Side-chain replacements in a minibinder against a RelE/ParE family toxin

The target was a RelE/ParE family toxin from a type II toxin-antitoxin system of Hyphomicrobiales, possibly a single domain of the full protein. The site was a mostly helical surface, where small residues alternated with larger hydrophobic ones, bordered by a few strand and loop residues.

Target sequence: MKRRSIIYAPAAGDDLDWIYDTIAQAGTPAIASGFEQSIRAFCEGLEYGAERGTLHSELRQGLRTIGFARRVTVAFTVEDRRVVILRIFYGGRDWEADFG

Starting binder, 86 residues: HRNGPETPEDEEFLEIIAKLKVIAEKLAAAGDLSDAIYKETMDKIEEYERRWENGEEPSLVAVRDFLGAAQIFLARVEEERRRRQQ

In silico complex, binder last:
């Protein structure tokens, strides 16, 4: 099985910051930090078998999405040597508009 | 002061609060900063209870966010604890 590096685009980093702030406000900083760490661990798991999720070529060539924890959608592309995490959406947002 | 659940939303709120209290206890048992985590979590839970009791509709979206993230965090903490003990 081919191993790929995980790369976070700047917008995905911004999404994680927003998710942290949202959960810290709704709950606590400790729980928010743990939740962010769980999202990062899920994304890191794409190092192997990255060709998962749903392909959305009609929106962007090679765009894939995969769900985590029912409330998180990870948008990514798979390249020969890397997986690029493009965005991380939380809370059932209409993520399709961001690729339109 | 509200008497018992009167709506499906009241029932959902009370269920979420009960689950959060159990999670707070389990998180407190699992870490080196157990008292601080327990206190912060319980303070937030009590804030939601006070607001709900006073008719200040805390968003069920926010309360669900709290529960969902807490459940994921607890699962991770428990899995790490089990790995270290094997």
């Amino acid at each position: 099985m081919k191993r790929r590096s995980i790369i976070y685009a700047p917008a995905a980093g911004d999404d994680l910051d927003w998710i942290y702030d949202t959960i810290a406000q709704a709950g606590t900083p400790a729980i928010a930090s743990g939740f962010e760490q769980s999202i990062r661990a899920f994304c890191e798991g794409l190092e192997y078998g990255a060709e998962r999720g749903t392909l959305h070529s009609e929106l962007r060539q090679g765009l894939r999405t995969i769900g985590f924890a029912r409330r998180v959608t990870v948008a990514f592309t798979v390249e020969d040597r890397r997986v690029v995490i493009l965005r991380i959406f939380y809370g059932g947002r209409d993520w399709e508009a961001d690729f339109g | 002061h509200r008497n018992g659940p009167e709506t499906p939303e009241d029932e959902e709120f009370l269920e979420i609060i009960a689950k959060l209290k159990v999670i707070a206890e389990k998180l407190a048992a699992a870490g080196d900063l157990s008292d601080a985590i327990y206190k912060e979590t319980m303070d937030k839970i009590e804030e939601y209870e006070r607001r709900w009791e006073n008719g200040e509709e805390p968003s069920l979206v926010a309360v669900r966010d709290f529960l969902g993230a807490a459940q994921i965090f607890l699962a991770r903490v428990e899995e790490e604890r089990r790995r270290r003990q094997q």

None of these binders was made or assayed, so all structures and outcomes are computed predictions.

The starting binder used mainly its third helix. Phe66, Ala69, Ala70, Ile72 and Phe73 formed a nonpolar face, flanked by Asp65 and Arg76. From the second helix, Lys44 and Tyr48 hydrogen-bonded to the backbone of target Gln25 and Ala26, respectively. Each design below made one replacement in the best design so far, initially the starting binder, and was compared with it.

The first design carried Ala69Met, at a binder alanine that rested against target Ile23 and Phe35. The predicted effect was negative, and alanine stayed. Methionine kept both partners and reached target Arg71 and Tyr90, and new contacts appeared elsewhere with target Thr28, Pro29 and Ala30. However, binder Phe66 lost target Ala26, and binder Ile72 lost the target's own Ala69. The longer side chain probably disturbed the seating of the helix, so touching more residues did not mean fitting better.

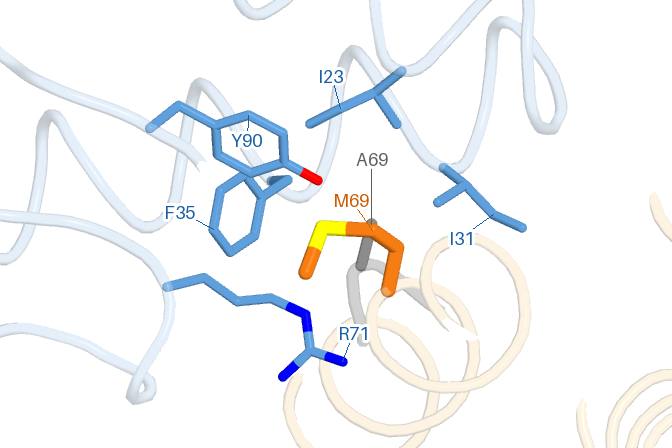
Ala69Met beside target Ile23, Ile31, Phe35, Arg71 and Tyr90, with the old side chain in gray, the new one in orange and target residues in blue. Only one of the repeated predictions is pictured each time, with dashes for its possible hydrogen bonds; the description keeps to bonds found in a majority of the models.

Phe66Ile changed a ring that lay across target Ala26, Gly27 and Ile31. The result was a large predicted loss, and the replacement was dropped. Isoleucine still touched the two small residues but no longer reached Ile31. Binder Asp65 now bonded to target Tyr90 through backbone instead, while binder Arg76 gained hydrogen bonds to target Ser38 and the Gly34 backbone. A broad ring likely covers the shallow surface left by alanine and glycine better than a short, branched side chain can.

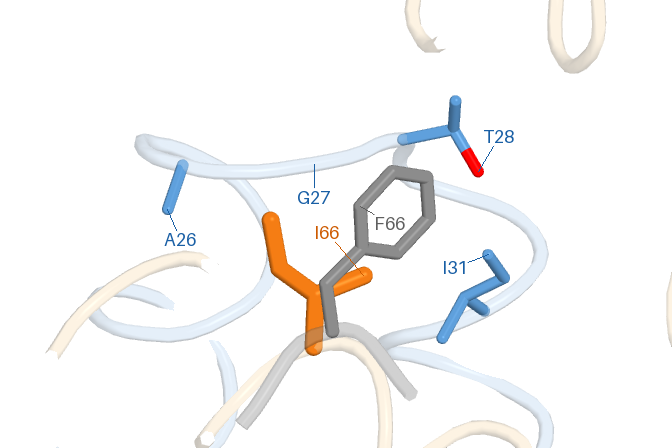
Phe66Ile with target Ala26, Gly27, Thr28 and Ile31.

Ile72Asp put a charge where isoleucine had contacted target Phe35 and Ala69. Predicted binding was about the same, so isoleucine remained. Aspartate kept the Phe35 contact, gave up target Ala69 and formed a hydrogen bond to target Ser38. The new bond may have offset the lost packing, which suggested a position that could accommodate a polar group.

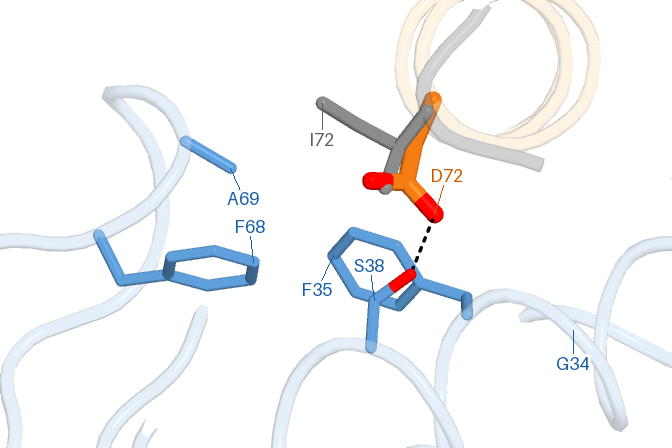
Ile72Asp with target Gly34, Phe35, Ser38, Phe68 and Ala69.

Ala70Met lengthened a side chain whose only target partner was Ile31. This design was inferior by the score and was set aside. Methionine found no additional partner, and binder Phe73 lost its own contact with Ile31. Binder positions 70 and 73 lie about a helical turn apart, so the added bulk probably crowded the ring away from their shared partner.

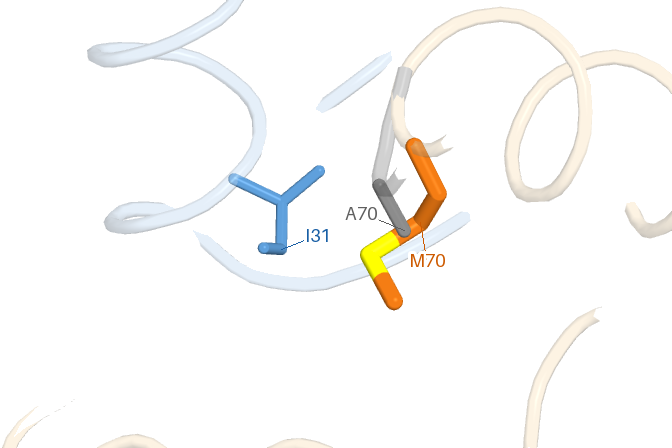
Ala70Met next to target Ile31.

In Phe73Arg, the residue replaced was that ring, which sat against target Ile31 and Gly34. The change was predicted to weaken binding greatly and was not kept. No reliable bound arrangement emerged, so there were no new contacts to interpret. Plausibly, a flexible, charged side chain was a poor substitute for a flat ring over an isoleucine and the exposed backbone of a glycine.

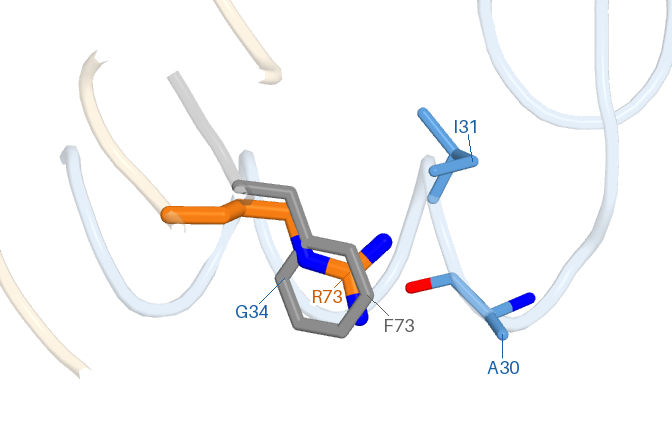
Phe73Arg with target Ala30, Ile31 and Gly34.

Ile72Phe introduced an aromatic group at the isoleucine touching target Phe35 and Ala69. It brought a predicted loss, leaving the starting binder in place. The ring met the same two residues, so the contacts did not explain the result. It may simply have been harder to accommodate while reaching nothing new.

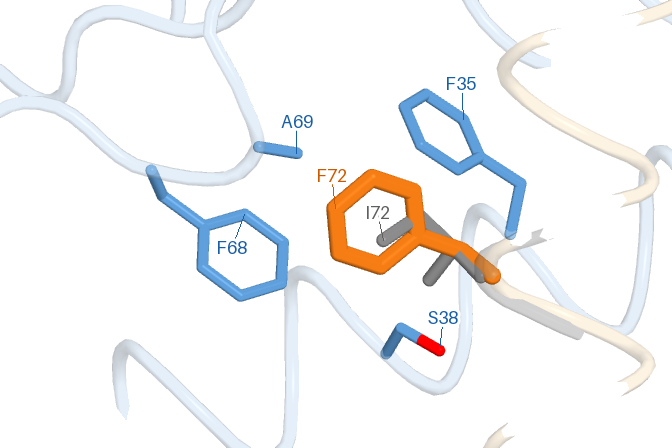
Ile72Phe with target Phe35, Ser38, Phe68 and Ala69.

Ala62Met altered a residue earlier in the third helix that only grazed target Ala26. The predicted effect was neutral, and alanine was retained. Methionine settled against target Gln25 and Ala26. At the rim of the interface, this extra packing perhaps repaid no more than the cost of ordering a flexible side chain.

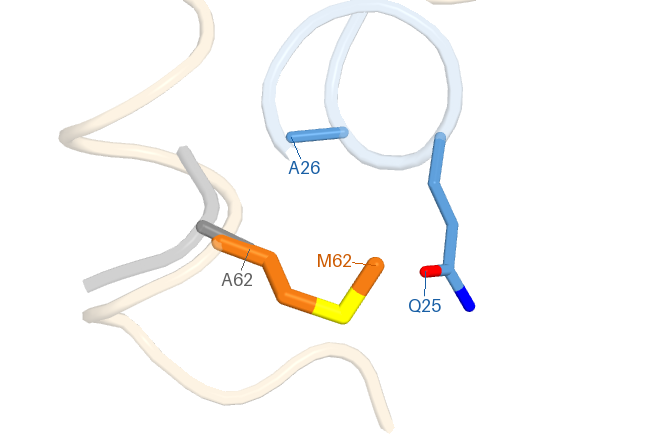
Ala62Met near target Gln25 and Ala26.

Phe73Tyr added a hydroxyl to the ring covering target Ile31 and Gly34. By the score, the design was level with the starting binder, which remained the best design so far. Tyrosine preserved both contacts. Taken with the arginine result, this suggested that the aromatic face was what mattered here.

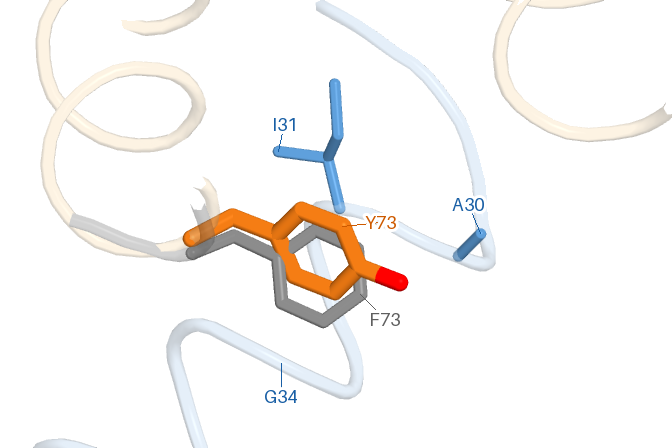
Phe73Tyr with target Ala30, Ile31 and Gly34.

Ser59Asp lay in the binder loop just before the third helix, where serine had no consistent contact with the target. It gave a predicted gain, and this became the best design so far. Aspartate made no lasting contact either, so the interface offered no direct explanation. A negative charge near the amino end of a helix can stabilize it, and longer-range electrostatics might also have contributed, but both are conjecture.

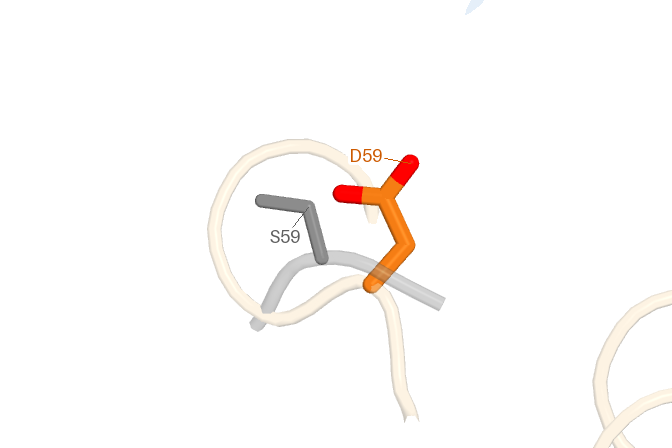
Ser59Asp, with no target residue near enough to be drawn.

With Asp59 carried forward, Ala69Trp placed the largest side chain at the binder alanine facing target Ile23 and Phe35. The predicted effect was strongly negative, and the design was discarded. Tryptophan touched target Ile23, Ala26, Gly27 and Tyr90 and hydrogen-bonded to Tyr90, but it lost Phe35 and the binder shifted on the target. Binder Asp65 lost its salt bridge to target Arg71, along with its hydrogen bond and packing with Tyr90. As with methionine, there seemed to be too little room for a large residue.

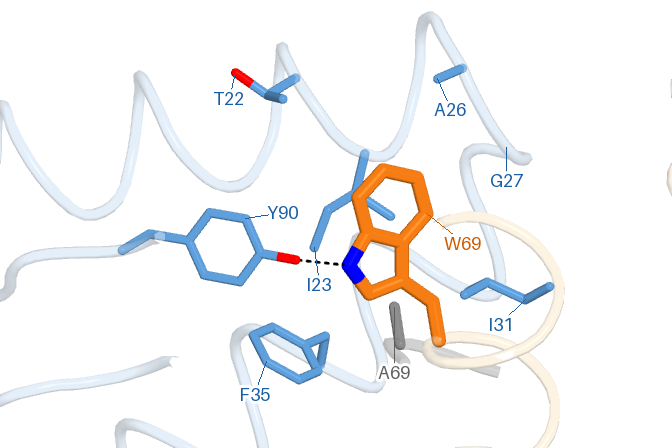
Ala69Trp among target Thr22, Ile23, Ala26, Gly27, Ile31, Phe35 and Tyr90.

Phe73Tyr was then made in the Asp59 background, again at the ring contacting target Ile31 and Gly34. There was neither a predicted gain nor a loss, and phenylalanine stayed. Tyrosine held the same partners, supporting the idea that the hydroxyl was tolerated but added little.

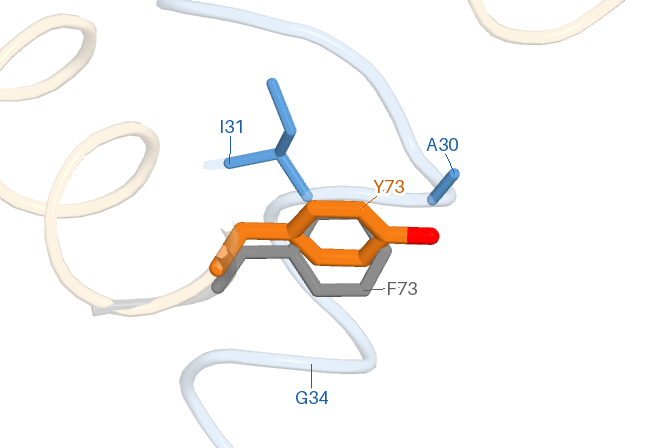
Phe73Tyr in the Asp59 binder, with target Ala30, Ile31 and Gly34.

Ala62Met was also repeated in this background, where alanine lightly brushed target Ala26. Predicted binding hardly moved, and the replacement was not adopted. Methionine once more reached target Gln25 and Ala26, a contact that was probably too exposed to contribute much.

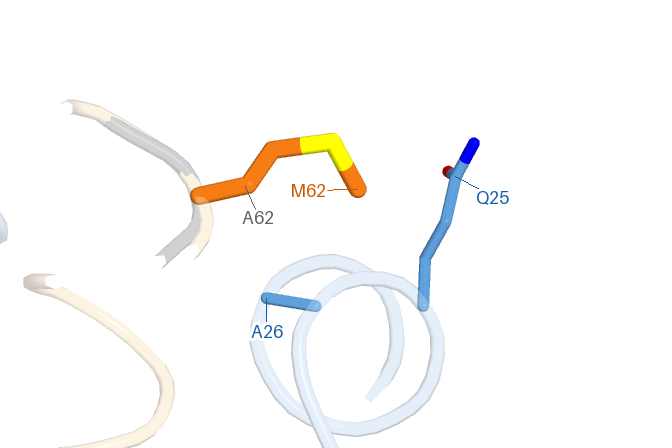
Ala62Met in the Asp59 binder, with target Gln25 and Ala26.

Ala70Trp set a bulky ring system at the alanine adjoining target Ile31. It was predicted to weaken binding, so alanine was kept. Tryptophan touched only Ile31, and binder Phe73 again lost contact with that residue. Two differently shaped large side chains had now caused the same loss, pointing to crowding as the likely cause.

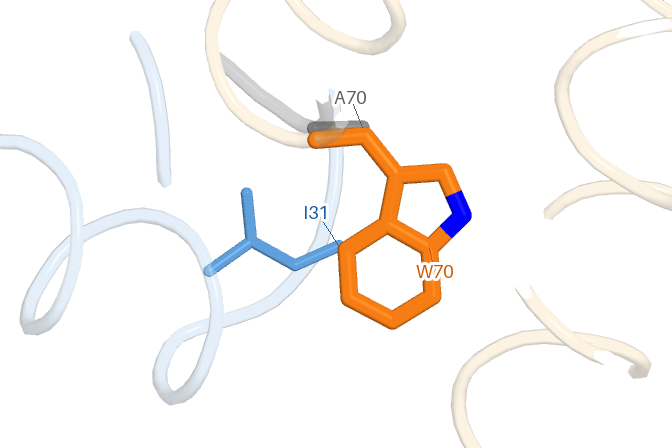
Ala70Trp next to target Ile31.

Ile72Thr swapped the isoleucine against target Phe35 and Ala69 for a smaller branched residue bearing a hydroxyl. The design was superior by the score, making Ser59Asp + Ile72Thr the best design so far. Threonine retained both partners and added target Phe68. Elsewhere, binder Lys44 gained contact with target Thr28, and binder Arg76 hydrogen-bonded to the backbone of target Gly34. A compact side chain may have let the helix settle more snugly. That reading also fitted the loss with the larger phenylalanine and the neutral result with aspartate, which was small but charged and gave up a contact.

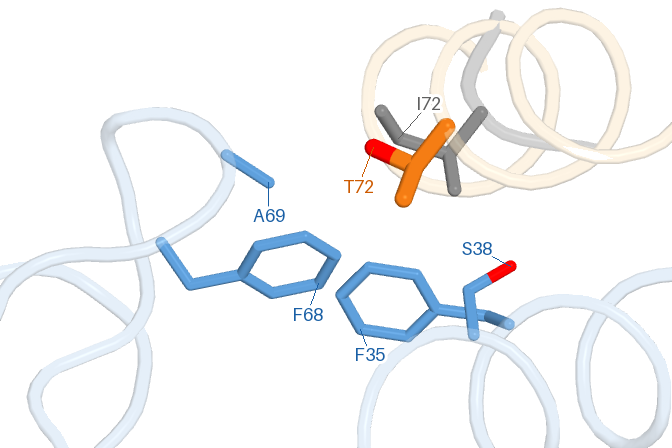
Ile72Thr with target Phe35, Ser38, Phe68 and Ala69.

Asp65Asn, added to those two replacements, removed the charge from a residue that formed a salt bridge with target Arg71 and both hydrogen-bonded to and leaned against target Tyr90. The predicted effect was negligible, and aspartate remained. Asparagine hydrogen-bonded to both residues and stayed against the tyrosine ring. The polar contacts therefore appeared to matter more than the formal charge.

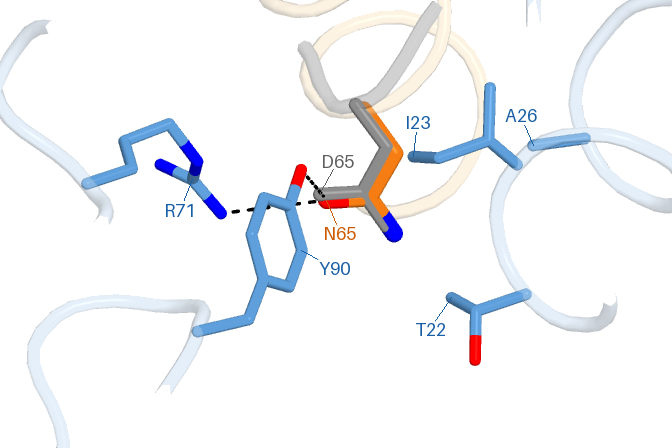
Asp65Asn with target Thr22, Ile23, Ala26, Arg71 and Tyr90.

Ala62Arg brought a long, positively charged side chain to the alanine at the edge of target Ala26. The design was about even with the best design so far and was not carried forward. Arginine lay against Ala26 without forming a salt bridge or hydrogen bond to the target. Its charged end presumably stayed in solvent, consistent with the tolerance of methionine at this position.

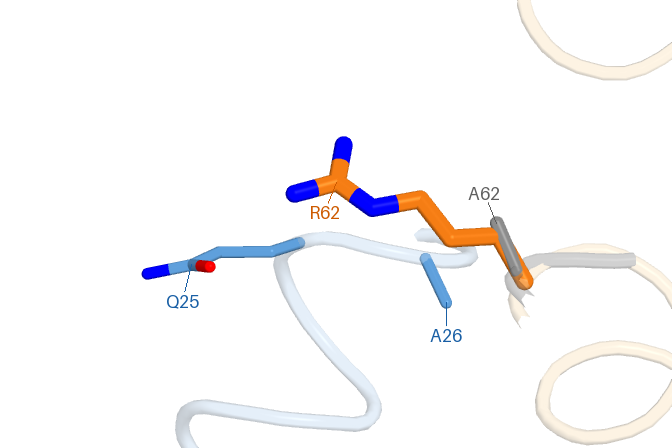
Ala62Arg near target Gln25 and Ala26.

The best design overall was Ser59Asp + Ile72Thr, a large predicted gain over the starting binder. Its interface was modelled with confidence and kept the original contacts. Among the additions, binder Arg76 hydrogen-bonded to target Gln37, Ser38 and the Gly34 backbone.

Final sequence: HRNGPETPEDEEFLEIIAKLKVIAEKLAAAGDLSDAIYKETMDKIEEYERRWENGEEPDLVAVRDFLGAAQTFLARVEEERRRRQQ

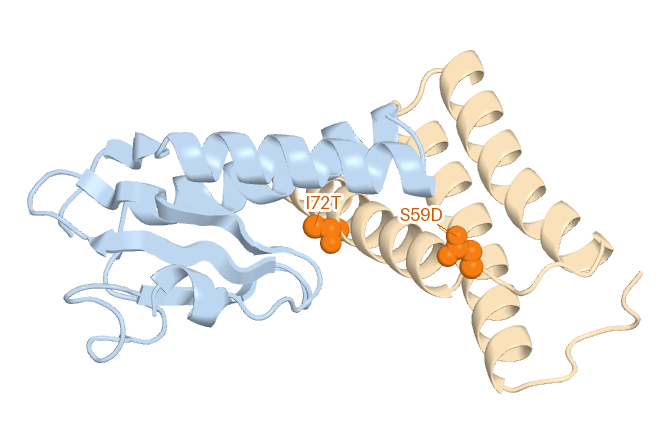
The whole final complex, with the target in pale blue, the binder in pale orange and the changed side chains, Asp59 and Thr72, as orange spheres.

For this target, the predictions favored a helix with aromatic rings at binder positions 66 and 73, lying over target Gly27 and Gly34 and sharing Ile31. Phenylalanine suited position 66, and either phenylalanine or tyrosine suited 73. Between them, binder positions 69 and 70 did best as alanine, and position 72 as a compact threonine against target Phe35, Phe68 and Ala69.

Around that core, the predictions accepted aspartate or asparagine at binder position 65 to engage target Arg71 and Tyr90, preferred aspartate to serine at loop position 59, and were indifferent to the replacements tried at 62. Binder Lys44, Tyr48 and Arg76 supplied modelled hydrogen bonds, although none was varied to test its importance. The changes to avoid, by these predictions, were removing either aromatic ring and adding bulk at binder positions 69, 70 or 72, even where the larger residue reached more of the target.